Engineer: The target is the sulfur carrier protein TusA from Gammaproteobacteria: MVDSADSLPSCHAELDTTGLYCPEPIMLMHNKVRDMQAGEVLKVIASDPATTRDVPKFCGFLGHDLLHQCEQEGHYLYFIRLGHS

The starting design is a 125-residue nanobody: QVQLQESGGGLVQAGGSLRLSCTTSGFTDDDYLLSWFRQAPGEEREFVGAILVIFGLTDYADSVKGRFTISRDNAKNTFYLQMNSLKTEDTAVYYCAASTNPGGYHKNPEYYDYWGQGTQVTVSS

Modelled complex:
């Protein structure tokens, strides 16, 4: 099923990276996840379209699950469940 | 043409430190994965650590975590593997490797397209 904005996952934390350009959103995500636990969900809000390429790379490299990504109100949203460290 | 060349291997006493270098050429951007693997005699290549270059993100094998660090020279095409608190089980040929398809495959040597020729590290007790 293609996910939509109407069915957004719940999240444990939120990170706003709007107005920033890669690699800065990825670096902020990295810092934020240090304070989170495995299984928790991070919502990331971004305006840089390069995040559509880079967020999946971040998740794959560190073993996190990209549960959902969508666009809402002109921004990109990513819901990431943290994997085991 | 992407080329990788390791250097800095040698003989070191247990508890000592050694820094390996991987000189790179032929990359046109930072959108790649650079990794260190090692191979002891009679064994398969073992993942040591990786850097997702564009973001500077690192990951390490549990056996070396806290002892080994990957870094990059700011102005150069050189990556370093700093190895501290060396143990005899760290004895191996060390390889740097690179892939232009970064992702969840960083620990699997089959997904690396470019390899150096290796440098011997020997840790004596």
């Amino acid at each position: 099923m293609v996910d939509s904005a109407d069915s957004l996952p719940s999240c444990h934390a939120e990170l706003d990276t709007t107005g920033l350009y890669c690699p800065e959103p990825i670096m902020l995500m990295h810092n934020k996840v240090r304070d989170m636990q495995a299984g928790e969900v991070l919502k990331v809000i971004a305006s840089d379209p390069a995040t559509t390429r880079d967020v999946p790379k971040f998740c794959g490299f560190l073993g996190h699950d990209l549960l959902h990504q969508c666009e809402q109100e002109g921004h990109y949203l990513y819901f990431i469940r943290l994997g085991h460290s | 043409q992407v080329q990788l060349q390791e250097s800095g291997g040698g003989l070191v006493q247990a508890g000592g430190s050694l820094r390996l270098s991987c000189t790179t050429s032929g990359f046109t951007d930072d959108d790649y994965l650079l990794s260190w693997f090692r191979q002891a005699p009679g064994e398969e290549r073992e993942f040591v650590g990786a850097i997702l270059v564009i973001f500077g993100l690192t990951d390490y094998a549990d056996s070396v975590k806290g002892r080994f660090t990957i870094s990059r020279d700011n102005a150069k095409n050189t990556f370093y593997l700093q190895m501290n608190s060396l143990k005899t089980e760290d004895t191996a040929v060390y390889y740097c490797a690179a892939s232009t398809n970064p992702g969840g495959y960083h620990k699997n040597p089959e997904y690396y397209d470019y390899w150096g020729q290796g440098t011997q590290v020997t840790v004596s007790s």

How does it sit on the target?

Analyst: Every structure and binding outcome here is computed, and none is measured. Numbering is sequential along each chain, not by an antibody scheme.

Binder residues Leu33 in CDR1, Ala50, Leu52, Leu57 and Asp59 in CDR2, and His106 in CDR3 gather around target Phe61. Leu57 also meets target His30 and Phe58, while binder Phe55 lies against target Pro23, Ile26 and Asp54. Target Lys57 forms a salt bridge with binder Asp31 and touches binder Pro102.

Engineer: Does p.Gly103Leu make a better binder than the start?

Analyst: No, they are predicted to be on par. This CDR3 glycine only grazes target Gly60 and Phe61, and leucine finds no lasting contact for its added hydrophobic surface. The start remains the current lead.

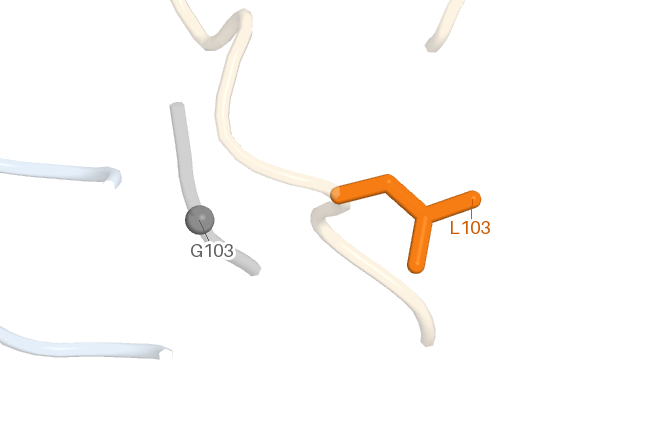
Close-up of p.Gly103Leu, with the old side chain gray and the new one orange; target residues, blue elsewhere, are too distant to appear. Dashes in these pictures mark polar contacts in a single prediction; the text goes by what most predictions agree on, which may be fewer bonds.

Engineer: Does binding go down after p.Tyr105Asn?

Analyst: No, predicted binding goes up, and this variant becomes the current lead. Neither the aromatic ring nor the smaller amide at this CDR3 position steadily touches the target, so contacts don't explain the gain.

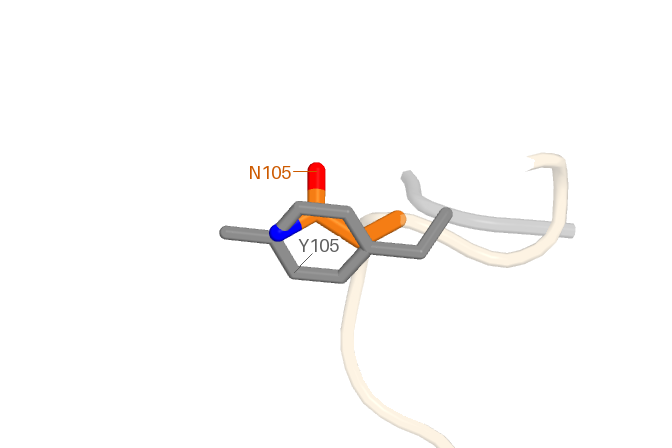
Close-up of p.Tyr105Asn, with no target residue near enough to draw.

Engineer: How does affinity change with p.Phe55Tyr + p.Leu57Asn + p.Asp59Trp?

Analyst: Predicted affinity falls sharply, and no reliable pose emerges. CDR2 gains a hydroxyl near target Pro23 and Ile26, a polar amide where leucine met target Phe58 and Phe61, and a bulky ring beside Phe61. Any of these could disturb the packing.

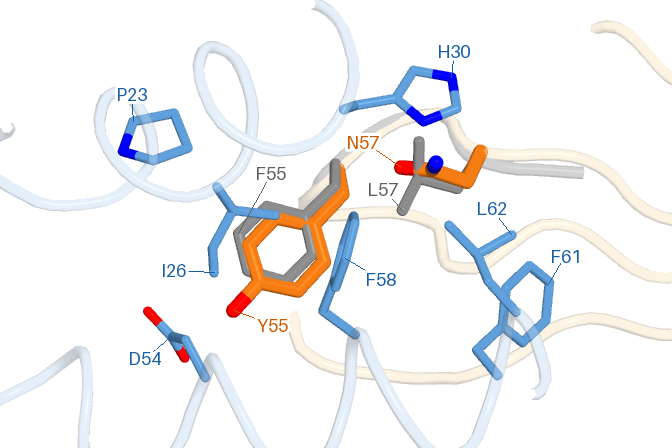
The mutations p.Phe55Tyr + p.Leu57Asn, with target Pro23, Ile26, His30, Phe58 and Phe61.

Engineer: Is p.Leu52Lys + p.Phe55Asp + p.Gly103Ala better than the current lead?

Analyst: No, it is predicted to bind far more poorly and cannot be placed with confidence. Charges replace the hydrophobic side chains that covered target Phe61, Pro23 and Ile26, and target Asp54 may repel the new aspartate. Burying charge is a plausible cost, though no mutation is isolated.

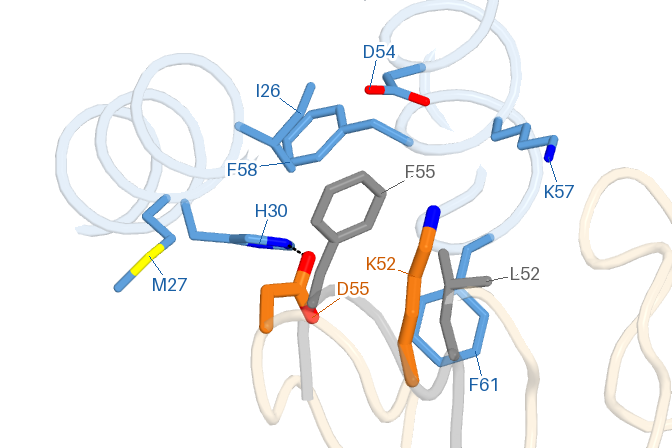
The mutations p.Leu52Lys + p.Phe55Asp, with target Ile26, Asp54, Lys57 and Phe61.

Engineer: Does p.Leu57Ile lower binding?

Analyst: No, modelled binding stays level. Isoleucine keeps leucine's contacts with target His30, Phe58 and Phe61 and also reaches Leu62. This patch seems to accept either hydrophobic shape, and the current lead keeps leucine.

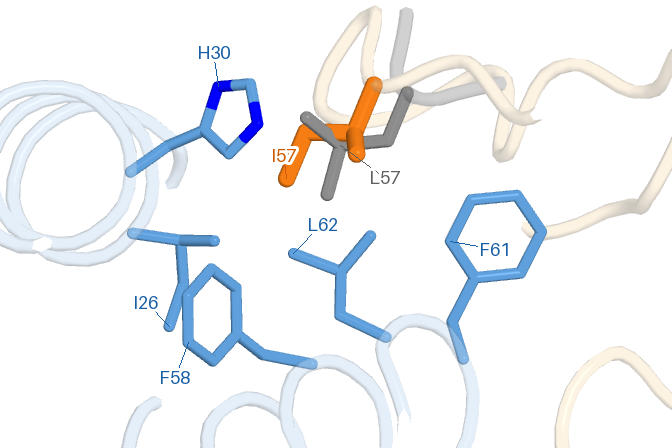
Close-up of p.Leu57Ile among target Ile26, His30, Phe58, Phe61 and Leu62.

Engineer: What does p.Leu52Pro do to affinity?

Analyst: Predicted affinity drops steeply, with no dependable pose. Leucine rests against target Phe61. Proline has less reach, restricts the backbone and lacks an amide hydrogen, so it may both lose that contact and distort CDR2.

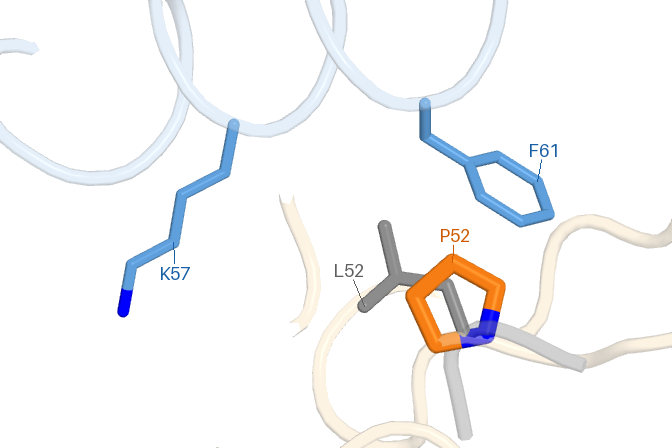
Close-up of p.Leu52Pro beside target Lys57 and Phe61.

Engineer: Is p.Asn101Gly + p.Gly103Phe + p.His106Tyr a better binder?

Analyst: No, it is predicted to be much poorer, and its placement is uncertain. Of these CDR3 residues, only His106 steadily touches the target in the current lead, at Phe61. A larger ring there may fit badly, or adding one glycine and removing another may reshape the loop.

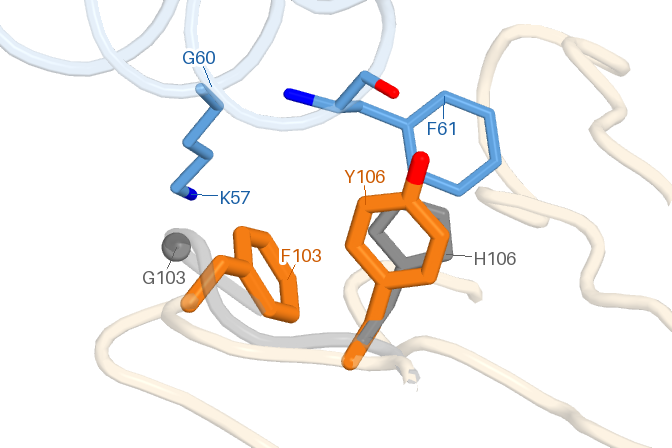
The mutations p.Gly103Phe + p.His106Tyr, with target Lys57, Gly60 and Phe61.

Engineer: Does binding decline with p.His106Val?

Analyst: Yes, predicted binding declines. Valine still contacts target Phe61, but its short, branched side chain probably matches that aromatic ring less well than flat histidine does.

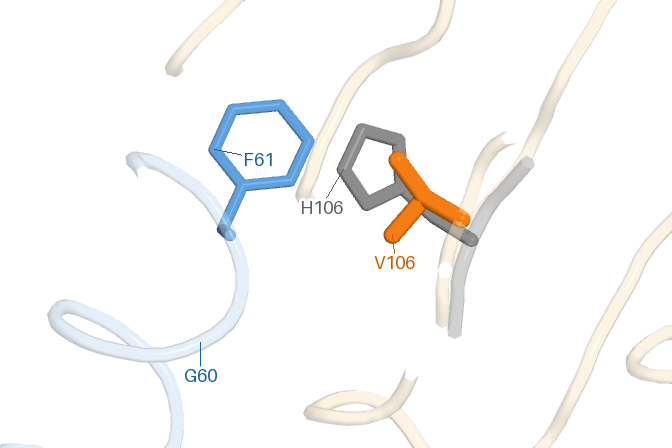
Close-up of p.His106Val beside target Gly60 and Phe61.

Engineer: Describe the affinity change from p.Phe55Arg.

Analyst: Computed affinity falls a long way, leaving no trustworthy pose. Arginine could in principle pair with target Asp54, but its flexible, charged side chain seems a poor substitute for a ring against target Pro23 and Ile26.

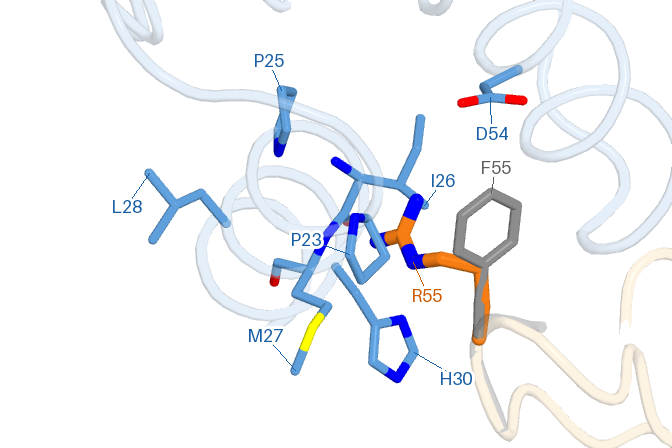
Close-up of p.Phe55Arg with target Pro23, Ile26, Met27 and Asp54.

Engineer: Does p.Phe55Val improve on the current lead?

Analyst: No, it is expected to bind far more weakly, and its pose is unresolved. Valine is hydrophobic but probably too short to span target Pro23, Ile26 and Asp54 as phenylalanine does, which suggests that size and shape matter too.

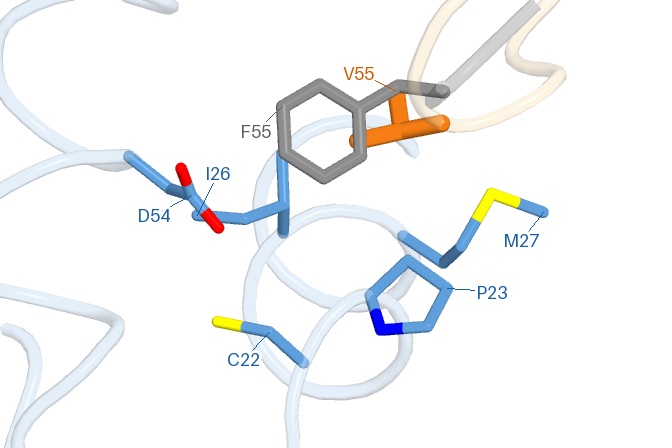
Close-up of p.Phe55Val with target Cys22, Pro23, Ile26, Met27 and Asp54.

Engineer: Does binding weaken after p.Tyr111Thr?

Analyst: No, it is predicted to strengthen, so this mutation joins p.Tyr105Asn in the current lead. Again a CDR3 tyrosine gives way to a smaller polar residue, with neither in steady contact with the target. The contacts offer no explanation.

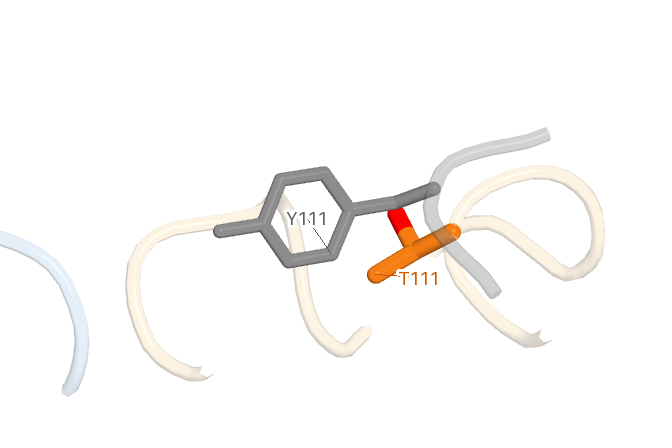
Close-up of p.Tyr111Thr, with no target residue within drawing range.

Engineer: What happens to affinity with p.Ala50Ser + p.Ile54Val + p.Leu57Ala?

Analyst: Predicted affinity falls. Binder position 50 still meets target Phe61, and position 54, which brushed target Cys22 and Pro23, now brushes only Pro23. Binder Ala57 keeps leucine's partners, target His30, Phe58 and Phe61, but offers them less surface. Thinner packing may be responsible, though the mutations' effects can't be separated.

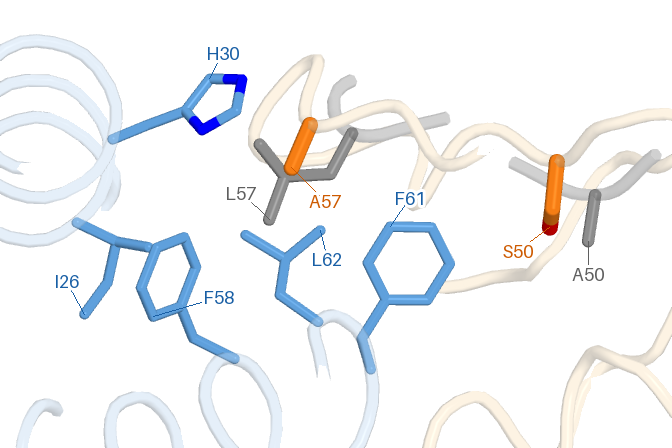
The mutations p.Ala50Ser + p.Leu57Ala, with target His30, Phe58 and Phe61.

Engineer: Does p.Ala50Leu + p.Leu57Gln + p.Thr58Leu make a better binder?

Analyst: No, the prediction is a far poorer one, without a credible pose. Leucine may crowd target Phe61 where alanine fitted, and glutamine brings polarity to the patch around target Phe58. Binder Thr58 only skims target Phe61 and Leu62, and the effect of replacing it is unclear.

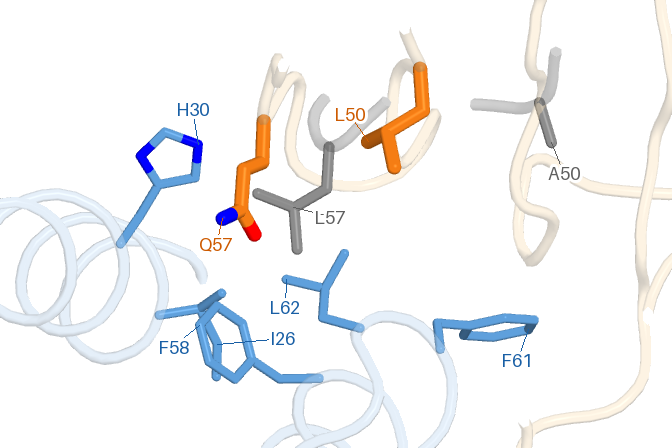
The mutations p.Ala50Leu + p.Leu57Gln, with target His30, Phe58, Phe61 and Leu62.

Engineer: Does p.Phe55Gly reduce binding?

Analyst: Yes, predicted binding drops greatly, and the binder has no convincing placement. Glycine removes the whole side chain that lay against target Pro23, Ile26 and Asp54, and may also loosen CDR2.

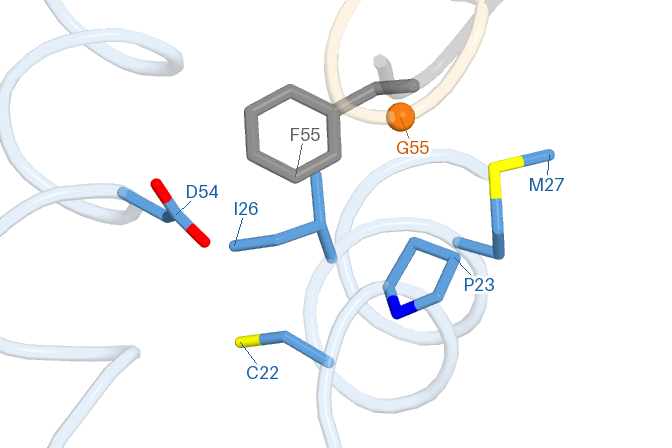
Close-up of p.Phe55Gly with target Cys22, Pro23, Ile26, Met27 and Asp54.

Engineer: How does affinity respond to p.Leu52Met + p.Leu57Ile + p.Thr58Arg?

Analyst: Predicted affinity rises, and all three mutations enter the current lead. Methionine touches target Lys57 and Phe61, as leucine does in the preceding lead. Isoleucine adds target Leu62 to the contacts of position 57, while arginine, like threonine, only skims target Phe61 and Leu62. Flexible methionine may fit more closely, but since p.Leu57Ile alone was neutral earlier, the gain could come from either other mutation or from the combination.

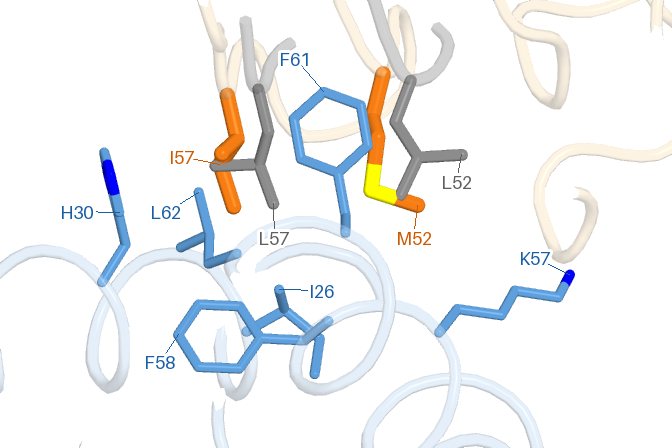
The mutations p.Leu52Met + p.Leu57Ile, with target His30, Lys57, Phe58, Phe61 and Leu62.

Engineer: Is p.Ala50Gln + p.Ile57Leu + p.Arg58Ser better than the current lead?

Analyst: No, it is predicted to bind much more poorly, in a different pose. Binder position 50 leaves target Phe61 and just grazes Leu62, and position 57 retains only target His30. Position 58 trades its light contacts for backbone hydrogen bonding with target His30 and Arg34. Leucine was tolerated at 57 before, so glutamine crowding target Phe61 is a plausible but unproven cause.

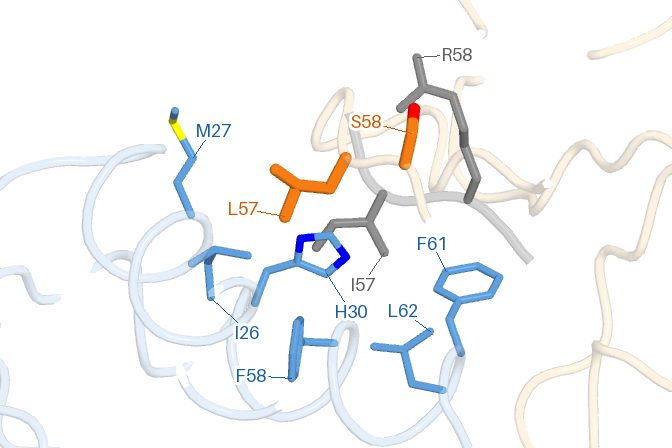
The mutations p.Ile57Leu + p.Arg58Ser, with target His30, Phe58, Phe61 and Leu62.

Engineer: Which variant ranks best overall?

Analyst: The one carrying p.Leu52Met + p.Leu57Ile + p.Thr58Arg + p.Tyr105Asn + p.Tyr111Thr. It is predicted to bind far better than the start, with moderate confidence in its interface.

Its sequence is: QVQLQESGGGLVQAGGSLRLSCTTSGFTDDDYLLSWFRQAPGEEREFVGAIMVIFGIRDYADSVKGRFTISRDNAKNTFYLQMNSLKTEDTAVYYCAASTNPGGNHKNPETYDYWGQGTQVTVSS

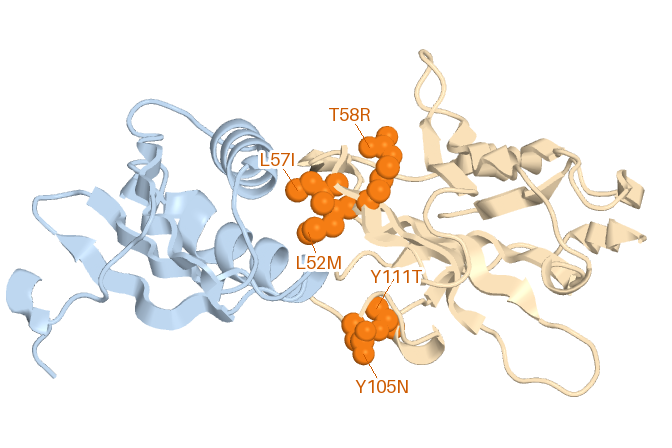
The whole final complex, with the target pale blue, the binder pale orange and side chains that differ from the start as orange spheres.

Engineer: What does this target want from a binder?

Analyst: The predictions favor close, largely hydrophobic packing on its helices. Target Phe61 is the center, surrounded by binder Leu33, Asp59, a small alanine at 50, methionine or leucine at 52, isoleucine or leucine at 57, and histidine at 106. Binder Phe55 covers target Pro23, Ile26 and Asp54, where arginine, valine and glycine each fare far worse. Binder Asp31 supplies a negative charge for target Lys57, with binder Pro102 alongside. Away from the contacts, the predictions prefer asparagine at binder position 105 and threonine at 111 to tyrosine.

They argue against losing the binder's Phe55 ring or placing proline at 52. Less directly, since the evidence comes from combined mutations, they also disfavor bulk at 50, charge at 52, and small or polar side chains at 57.